# Fitting a nanobody to a Photobacterium DUF3316 protein

This site on a DUF3316 domain-containing protein from Photobacterium posed a problem of mixed chemistry. Hydrophobic side chains lay among serines, glutamines and an arginine, so a binder had to cover greasy surface without stranding polar groups.

Target sequence: MMIKLLSAVVLAGMSLSVQAFSWTSYQDTRHFTAAAGSDKAQVTQQGVSLSKTIQTATPRQLKRSLGIYDHGLRSRSVNVSQTQLVVQEFFTQSGTPQYQAIVKVSYNYDVQNRSRD

Starting nanobody: QVQLVESGGGLVQAGDSLRLSCAASGRDFSNHAMGWFRQALGKEREFVAVIGAFGVSTYYTDSVKGRFTISRDNAKNTVYLQMNSLKPEDTAVYYCARSALPIIPKPVEEDDFDYWGQGTQVTVSS

Predicted starting complex, target first:
């Protein structure tokens, strides 16, 4: 966790308030799982497409998709640092292979700390 | 450039089933969450069901749970709402909606959806 402080300097002929506030930075991961399929290449491509969609999402879209509810969230601070694609193989009772794509999203966001004396 | 066209509405008796379809145009259909909303006469539009990209997760409003099933066919760029055990309270215009998001977490909000169809009327008589 990292806390950042911001300050502004008063300039001659203008008045700017000097304010200090801080953020706590969070890093986390979340997994998204697509439906299973019998065609490995198709399932893999679906995972790639989902990963690209997440990587190109806006901070607002990411906030919603990742379920970030923290009070004081700096919405524009939400960003994806990487995505990881895992394609799992498993077998049905008939012995037929099935595949499932898992997209692991690593992301960061800042939450403004509440005021303290 | 995204168009959504609902079909399958109609007049039915209580207890009947209907299947709504929503044909989507535009690229990258599979990457987007799709939803169904409904608006009864004189009421605000309300959430019914949502399905994530590539069929990732489904979620339903409580009043339709166990009766309605959302599904999608990405090869046909189509999302479906299978409505079983229909009640007069289900009477509404049903709207298909598309999100820029691949997954919509709870609670689902109208503002999560960027594109809307013109709606299809479902009327359930007692």
């Amino acid at each position: 966790m990292m806390i950042k402080l911001l300050s502004a300097v008063v300039l001659a002929g203008m008045s700017l308030s000097v304010q200090a506030f801080s953020w706590t930075s969070y890093q986390d991961t979340r997994h998204f799982t697509a439906a299973a399929g019998s065609d490995k290449a198709q399932v893999t491509q679906q995972g790639v497409s989902l990963s690209k969609t997440i990587q190109t999402a806006t901070p607002r879209q990411l906030k919603r998709s990742l379920g970030i509810y923290d009070h004081g969230l700096r919405s524009r601070s939400v960003n994806v640092s990487q995505t990881q694609l895992v394609v799992q193989e498993f077998f049905t009772q008939s012995g037929t292979p099935q595949y499932q794509a898992i997209v692991k999203v690593s992301y960061n966001y800042d939450v403004q700390n509440r005021s303290r004396d | 450039q995204v168009q959504l066209v609902e079909s399958g509405g109609g007049l039915v008796q209580a207890g009947d089933s209907l299947r709504l379809s929503c044909a989507a145009s535009g690229r990258d259909f599979s990457n987007h969450a799709m939803g169904w909303f409904r608006q009864a006469l004189g009421k605000e539009r309300e959430f019914v069901a949502v399905i994530g990209a590539f069929g990732v997760s489904t979620y339903y409003t409580d009043s339709v749970k166990g009766r309605f099933t959302i599904s999608r066919d990405n090869a046909k760029n189509t999302v479906y709402l299978q409505m079983n055990s229909l009640k007069p309270e289900d009477t509404a215009v049903y709207y298909c909606a598309r999100s820029a998001l691949p997954i919509i977490p709870k609670p689902v909000e109208e503002d999560d959806f960027d594109y809307w169809g013109q709606g299809t009327q479902v009327t359930v008589s007692s």

All structures and shifts in binding were computed, with none measured. Numbering ran sequentially along each chain, and residues not labelled as the target's belong to the nanobody.

Initially, N31 in CDR1 and F54 in CDR2 met the target helix around S49. CDR3 laid L101, P102 and I103 against the target, while D112 formed a salt bridge with target R64. Each design was compared with the baseline, the best design up to that point.

## F54G, K106R and E109P

F54G, K106R and E109P lowered predicted affinity and left no reliable pose. Glycine removed the ring that had covered target Q46, S49 and L50, a plausible cost that could not be separated from the two CDR3 mutations.

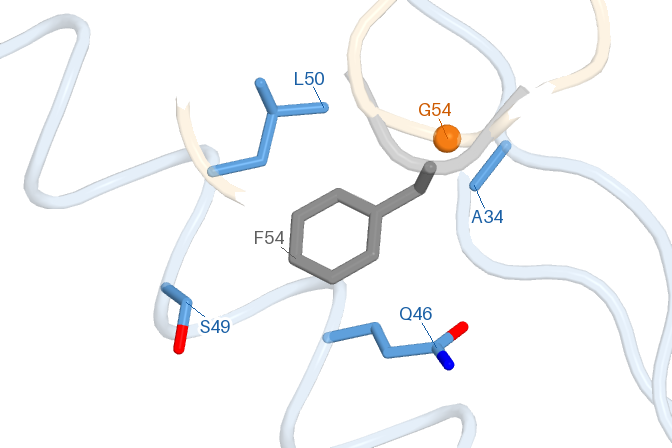
F54G overlaid on the earlier pose, with the old side chain gray, the new residue orange and target A34, Q46, S49 and L50 blue. Each close-up shows one of several predicted models, with close polar atoms joined by dashes; some don't hold up in repeat predictions, and the text doesn't count them.

## A53W, P107Q and D112Q

With A53W, P107Q and D112Q, computed binding went down. The pose was uncertain, but neutral glutamine could not keep D112's salt bridge to target R64, and tryptophan may have crowded target L50.

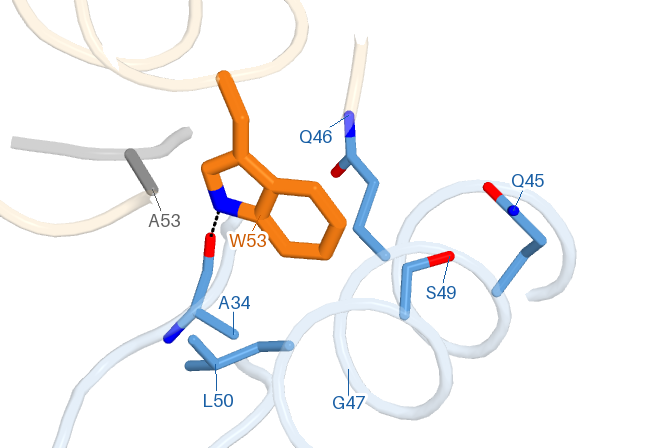
A53W beside target A34, Q46, S49 and L50.

## H32Y

H32Y came out ahead in the prediction and became the baseline. Neither residue at this CDR1 position steadily touched the target, suggesting an indirect effect on loop shape. The pose shifted: V56 reached target A35 and P102 reached target I54 and A57, while K106 lost its backbone hydrogen bond to target Y69.

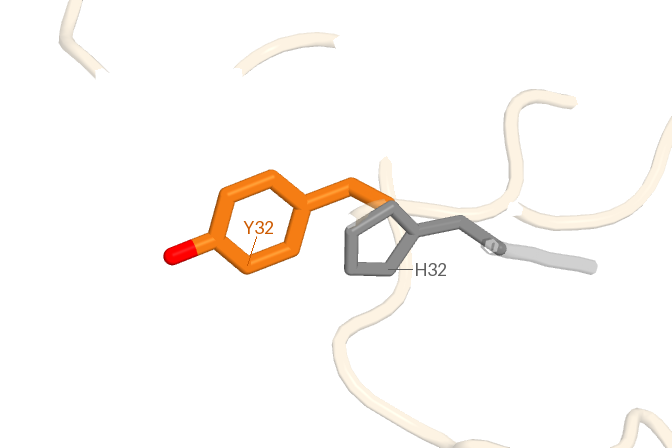
H32Y, with no target residue close enough to draw.

## I103L

I103L weakened the modelled interaction. Both isomers touched target F32 and made a backbone hydrogen bond to target S65, but V56 and P102 lost their recently gained contacts. Moving the side-chain branch may have changed how the loops sat.

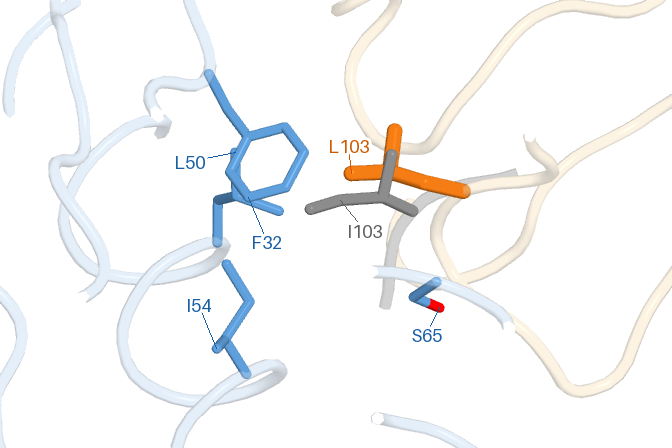
I103L among target F32, L50, I54 and S65.

## L101G, P102D and P107Y

L101G, P102D and P107Y made a far poorer predicted binder, with no dependable pose. Glycine removed the leucine lying against target Q61 and R64, and aspartate probably brought charge near hydrophobic target I54 and A57. No single mutation could be blamed.

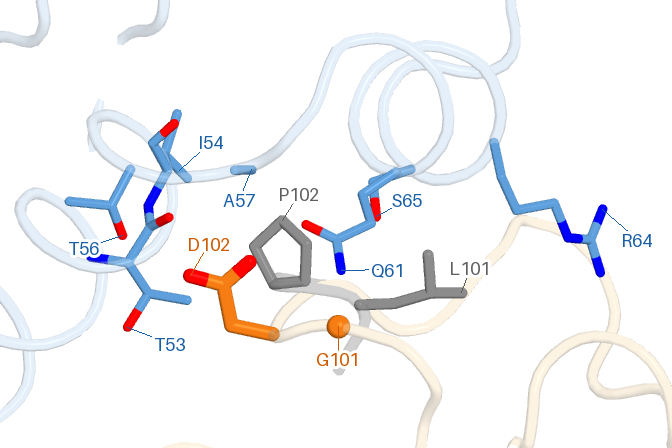
P102D and L101G overlaid on the earlier pose, near target I54, A57, Q61 and R64.

## S57N, A100S and I103L

Together, S57N, A100S and I103L came out behind in the prediction. Yet N57 gained a hydrogen bond to the backbone of target T33, S100 gained a backbone hydrogen bond to target Q61, and L103 kept isoleucine's contacts. The contacts did not explain the decline.

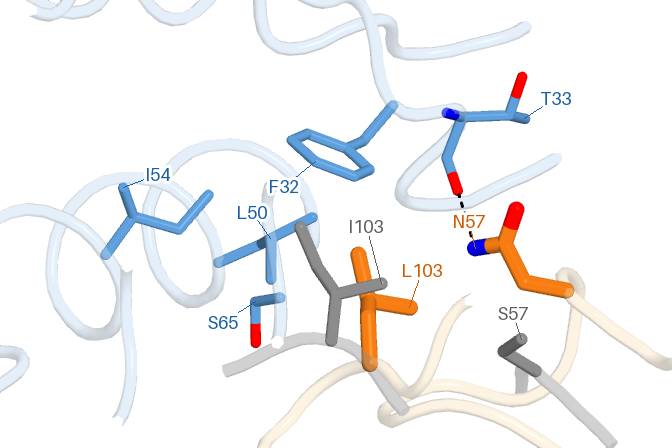
I103L and S57N with target F32, T33, L50, I54 and S65.

## F54P, L101T and P105N

After F54P, L101T and P105N, predicted affinity was much lower and the pose unreliable. The original residues had rested on target S49, Q61 and R64, so losing several nonpolar surfaces at once was a likely cause.

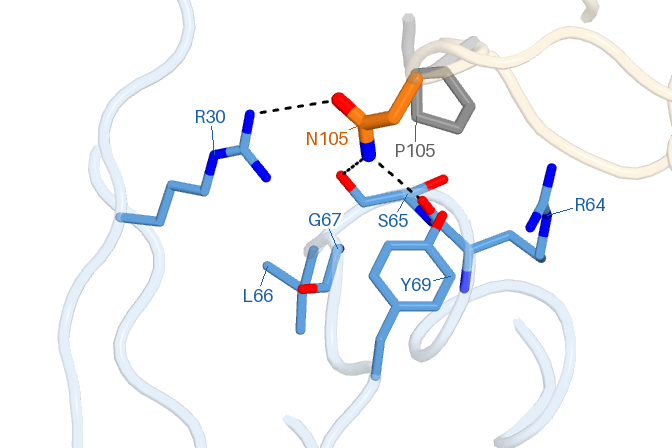
P105N near target R30, R64, S65 and G67.

## E110P

E110P left computed binding about the same and was not kept. Neither residue made steady target contact, consistent with a tolerant position in CDR3.

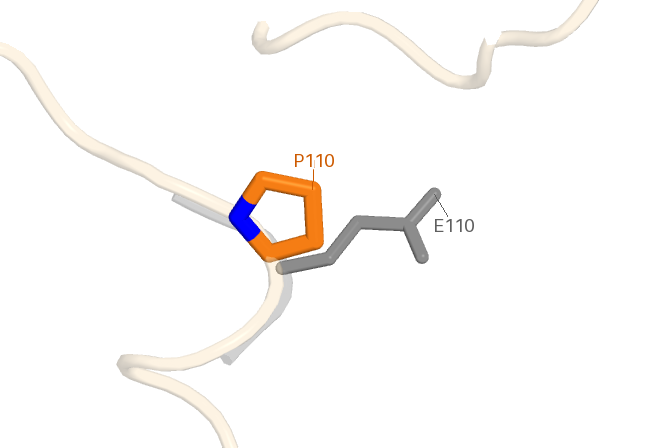
E110P, with no target residue within drawing range.

## F54M

F54M sent computed binding sharply down, leaving no trustworthy pose. F54 had lain against target S49 and made a backbone hydrogen bond to target Q46. Methionine is also hydrophobic, so the flat, rigid ring probably mattered.

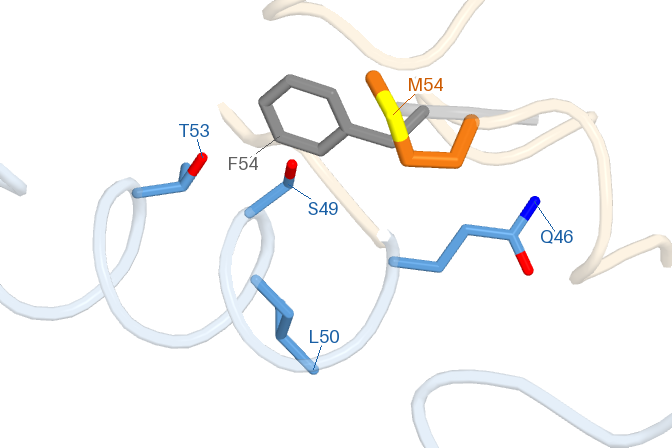
F54M overlaid on the earlier pose, beside target Q46, S49, L50 and T53.

## I103V

I103V gave a poorer predicted binder. Valine, one carbon smaller, still touched target F32 but lost the backbone hydrogen bond to target S65. The pose shifted and P102 left target I54, A57 and S65, suggesting that residue 103 helped seat its neighbour.

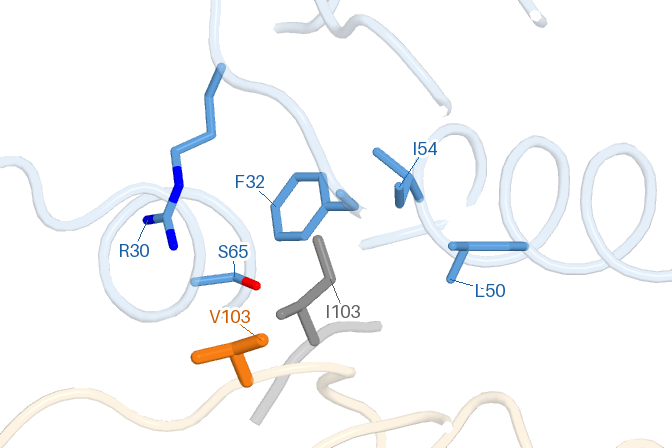
I103V among target F32, L50, I54 and S65.

## P105W

With P105W, the modelled interaction got weaker. Proline had leaned on target R64, whereas tryptophan reached target R30 and G67 in a shifted pose. Gains elsewhere apparently did not repay separating P102 from target I54 and A57, and V56 from target A35.

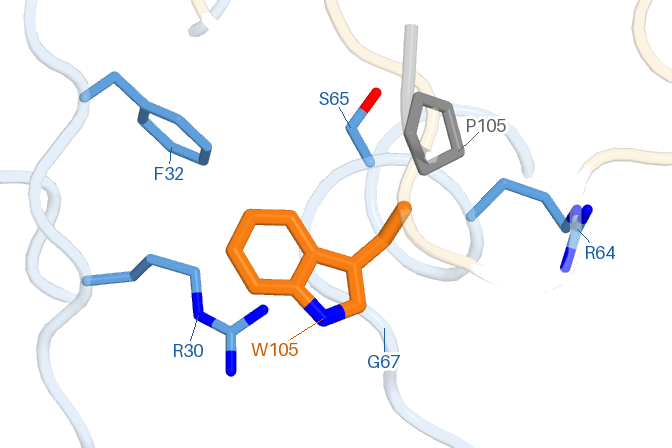
P105W with target R30, R64 and G67.

## V56G

V56G lowered predicted affinity. Valine in CDR2 had covered target A35, while glycine only grazed that strand. F54 gained a backbone-to-backbone hydrogen bond with target A35, but P102 lost target I54, A57 and S65, which may have mattered more.

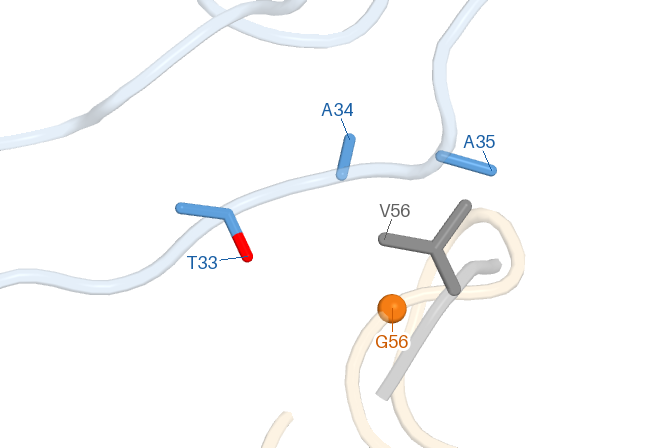
V56G near target T33, A34 and A35, with the old binder overlaid on the new pose.

## G52S, I103L and P107N

G52S, I103L and P107N raised predicted affinity, and all three were carried forward. L103 now nestled against target L50, I54 and S65 as well as F32, while F54 and V56 gained contacts along the target strand. S52 made no steady contact, and N107 preserved the backbone hydrogen bond to target R64. Because I103L alone had fallen behind, its fit apparently depended on one or both partners.

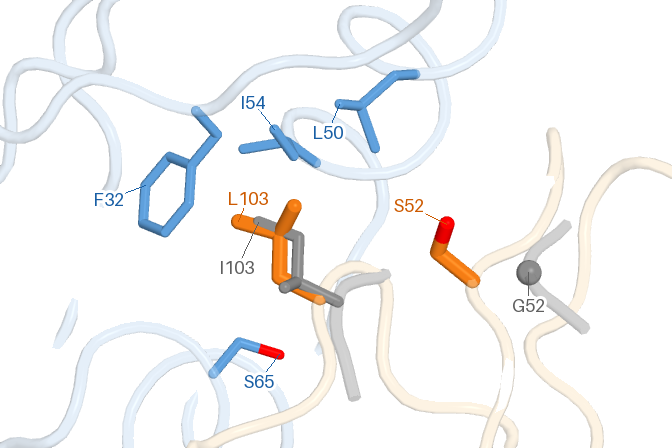
I103L and G52S with target F32, L50, I54 and S65.

## A53Q, A100S and E110P

A53Q, A100S and E110P strengthened the modelled interaction and entered the baseline. Q53 only brushed target L50, S100 kept the backbone hydrogen bond that alanine by then made to target Q61, and P110 had no steady contact. F54 and V56 each lost some strand contact, so the interface offered no clear explanation.

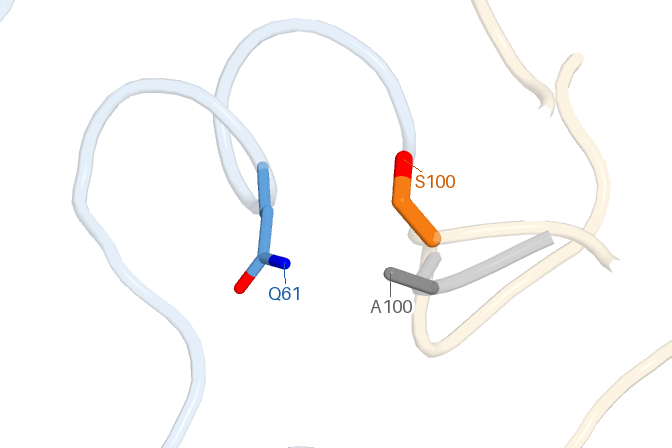
A100S beside target Q61.

## A33I

With A33I, computed binding went up, and the mutation was kept. Neither residue steadily touched the target, but P102 gained contact with target Q61. The larger CDR1 side chain may have supported CDR3 from within the nanobody.

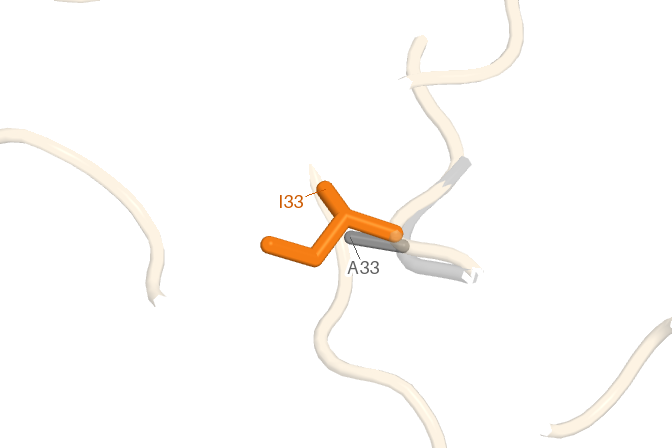
A33I, with no target residue near enough to show.

## P102M

P102M came out far behind in the prediction. Proline had fitted against target T53, I54, A57, Q61 and S65. Methionine reached target L62 but gave up T53, A57 and Q61, and neighbouring L103 lost target L50 and I54. A flexible chain seemed unable to replace the compact ring, which also restricts the backbone.

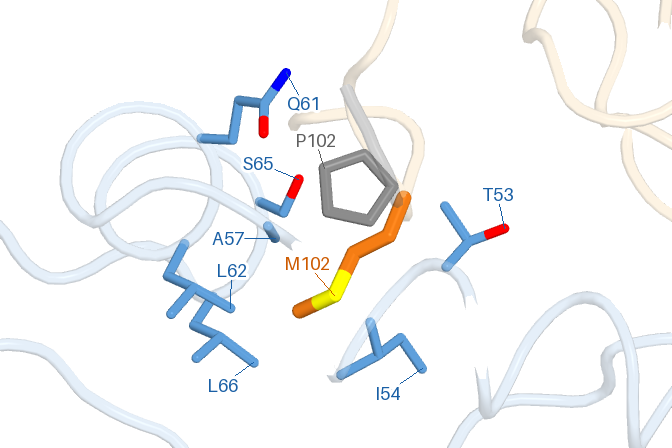
P102M among target T53, I54, A57, Q61, L62 and S65.

## L103M

L103M left predicted affinity essentially unchanged and was not adopted. Methionine exchanged target L50 for L66 while retaining leucine's other contacts, apparently an even trade of hydrophobic surface.

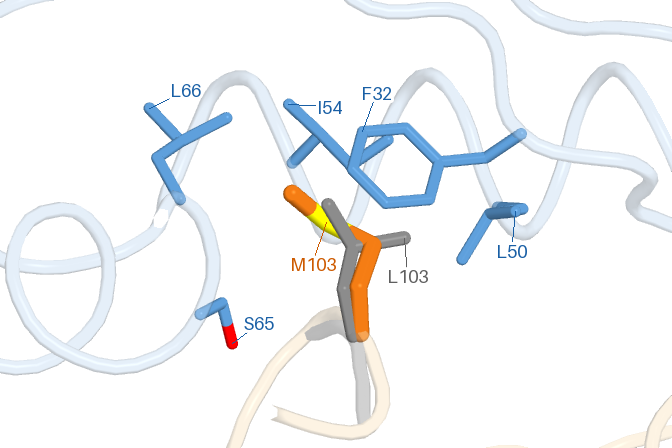
L103M among target F32, L50, I54, S65 and L66.

## Q53Y, S100H and P102F

Q53Y, S100H and P102F made the modelled interaction much weaker. Y53 gained contact with target A34 and L50, but H100 lost the backbone hydrogen bond to target Q61. F102 reached target F32, L62 and L66 while abandoning T53, A57 and Q61. This echoed P102M, although P102F was not tested alone.

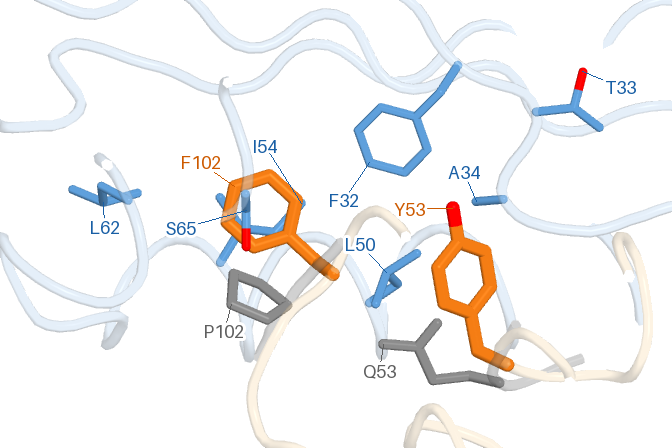
P102F and Q53Y with target F32, A34, L50, I54, L62 and S65.

## What the predictions favored

The best design came from the A33I step and carried H32Y, A33I, G52S, A53Q, A100S, I103L, P107N and E110P. It was a far better predicted binder than the start, with a confidently modelled interface.

Final nanobody: QVQLVESGGGLVQAGDSLRLSCAASGRDFSNYIMGWFRQALGKEREFVAVISQFGVSTYYTDSVKGRFTISRDNAKNTVYLQMNSLKPEDTAVYYCARSSLPLIPKNVEPDDFDYWGQGTQVTVSS

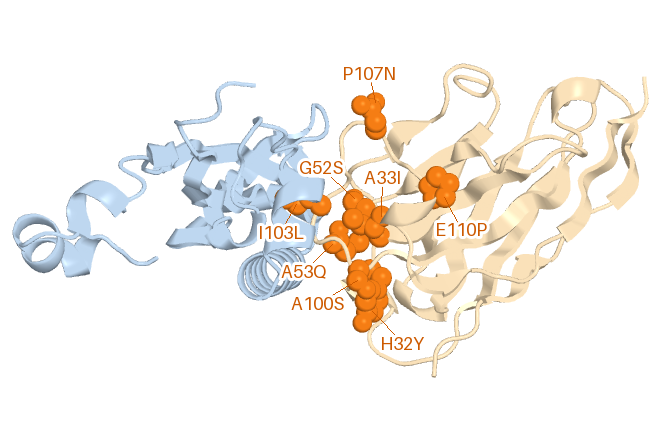
The final complex, with the target pale blue, the binder pale orange and side chains that differ from the start as orange spheres.

The predictions favored a nonpolar CDR3 core: compact proline at 102 against target I54 and A57, and, in the final background, leucine or methionine at 103 against target F32 and I54. In CDR2, they favored phenylalanine at 54 on target Q46 and S49, and valine at 56 on the target strand. Target R64 was enclosed by L101, P105, a backbone hydrogen bond from N107, and salt bridges from acidic E109 and D112. Larger residues at CDR1 positions 32 and 33 helped without steady target contact.

The predictions disfavored replacing the rings of F54 or P102, shrinking residues 56 or 103, and putting bulky tryptophan at 105. New contacts elsewhere did not raise computed binding when P102 was unseated.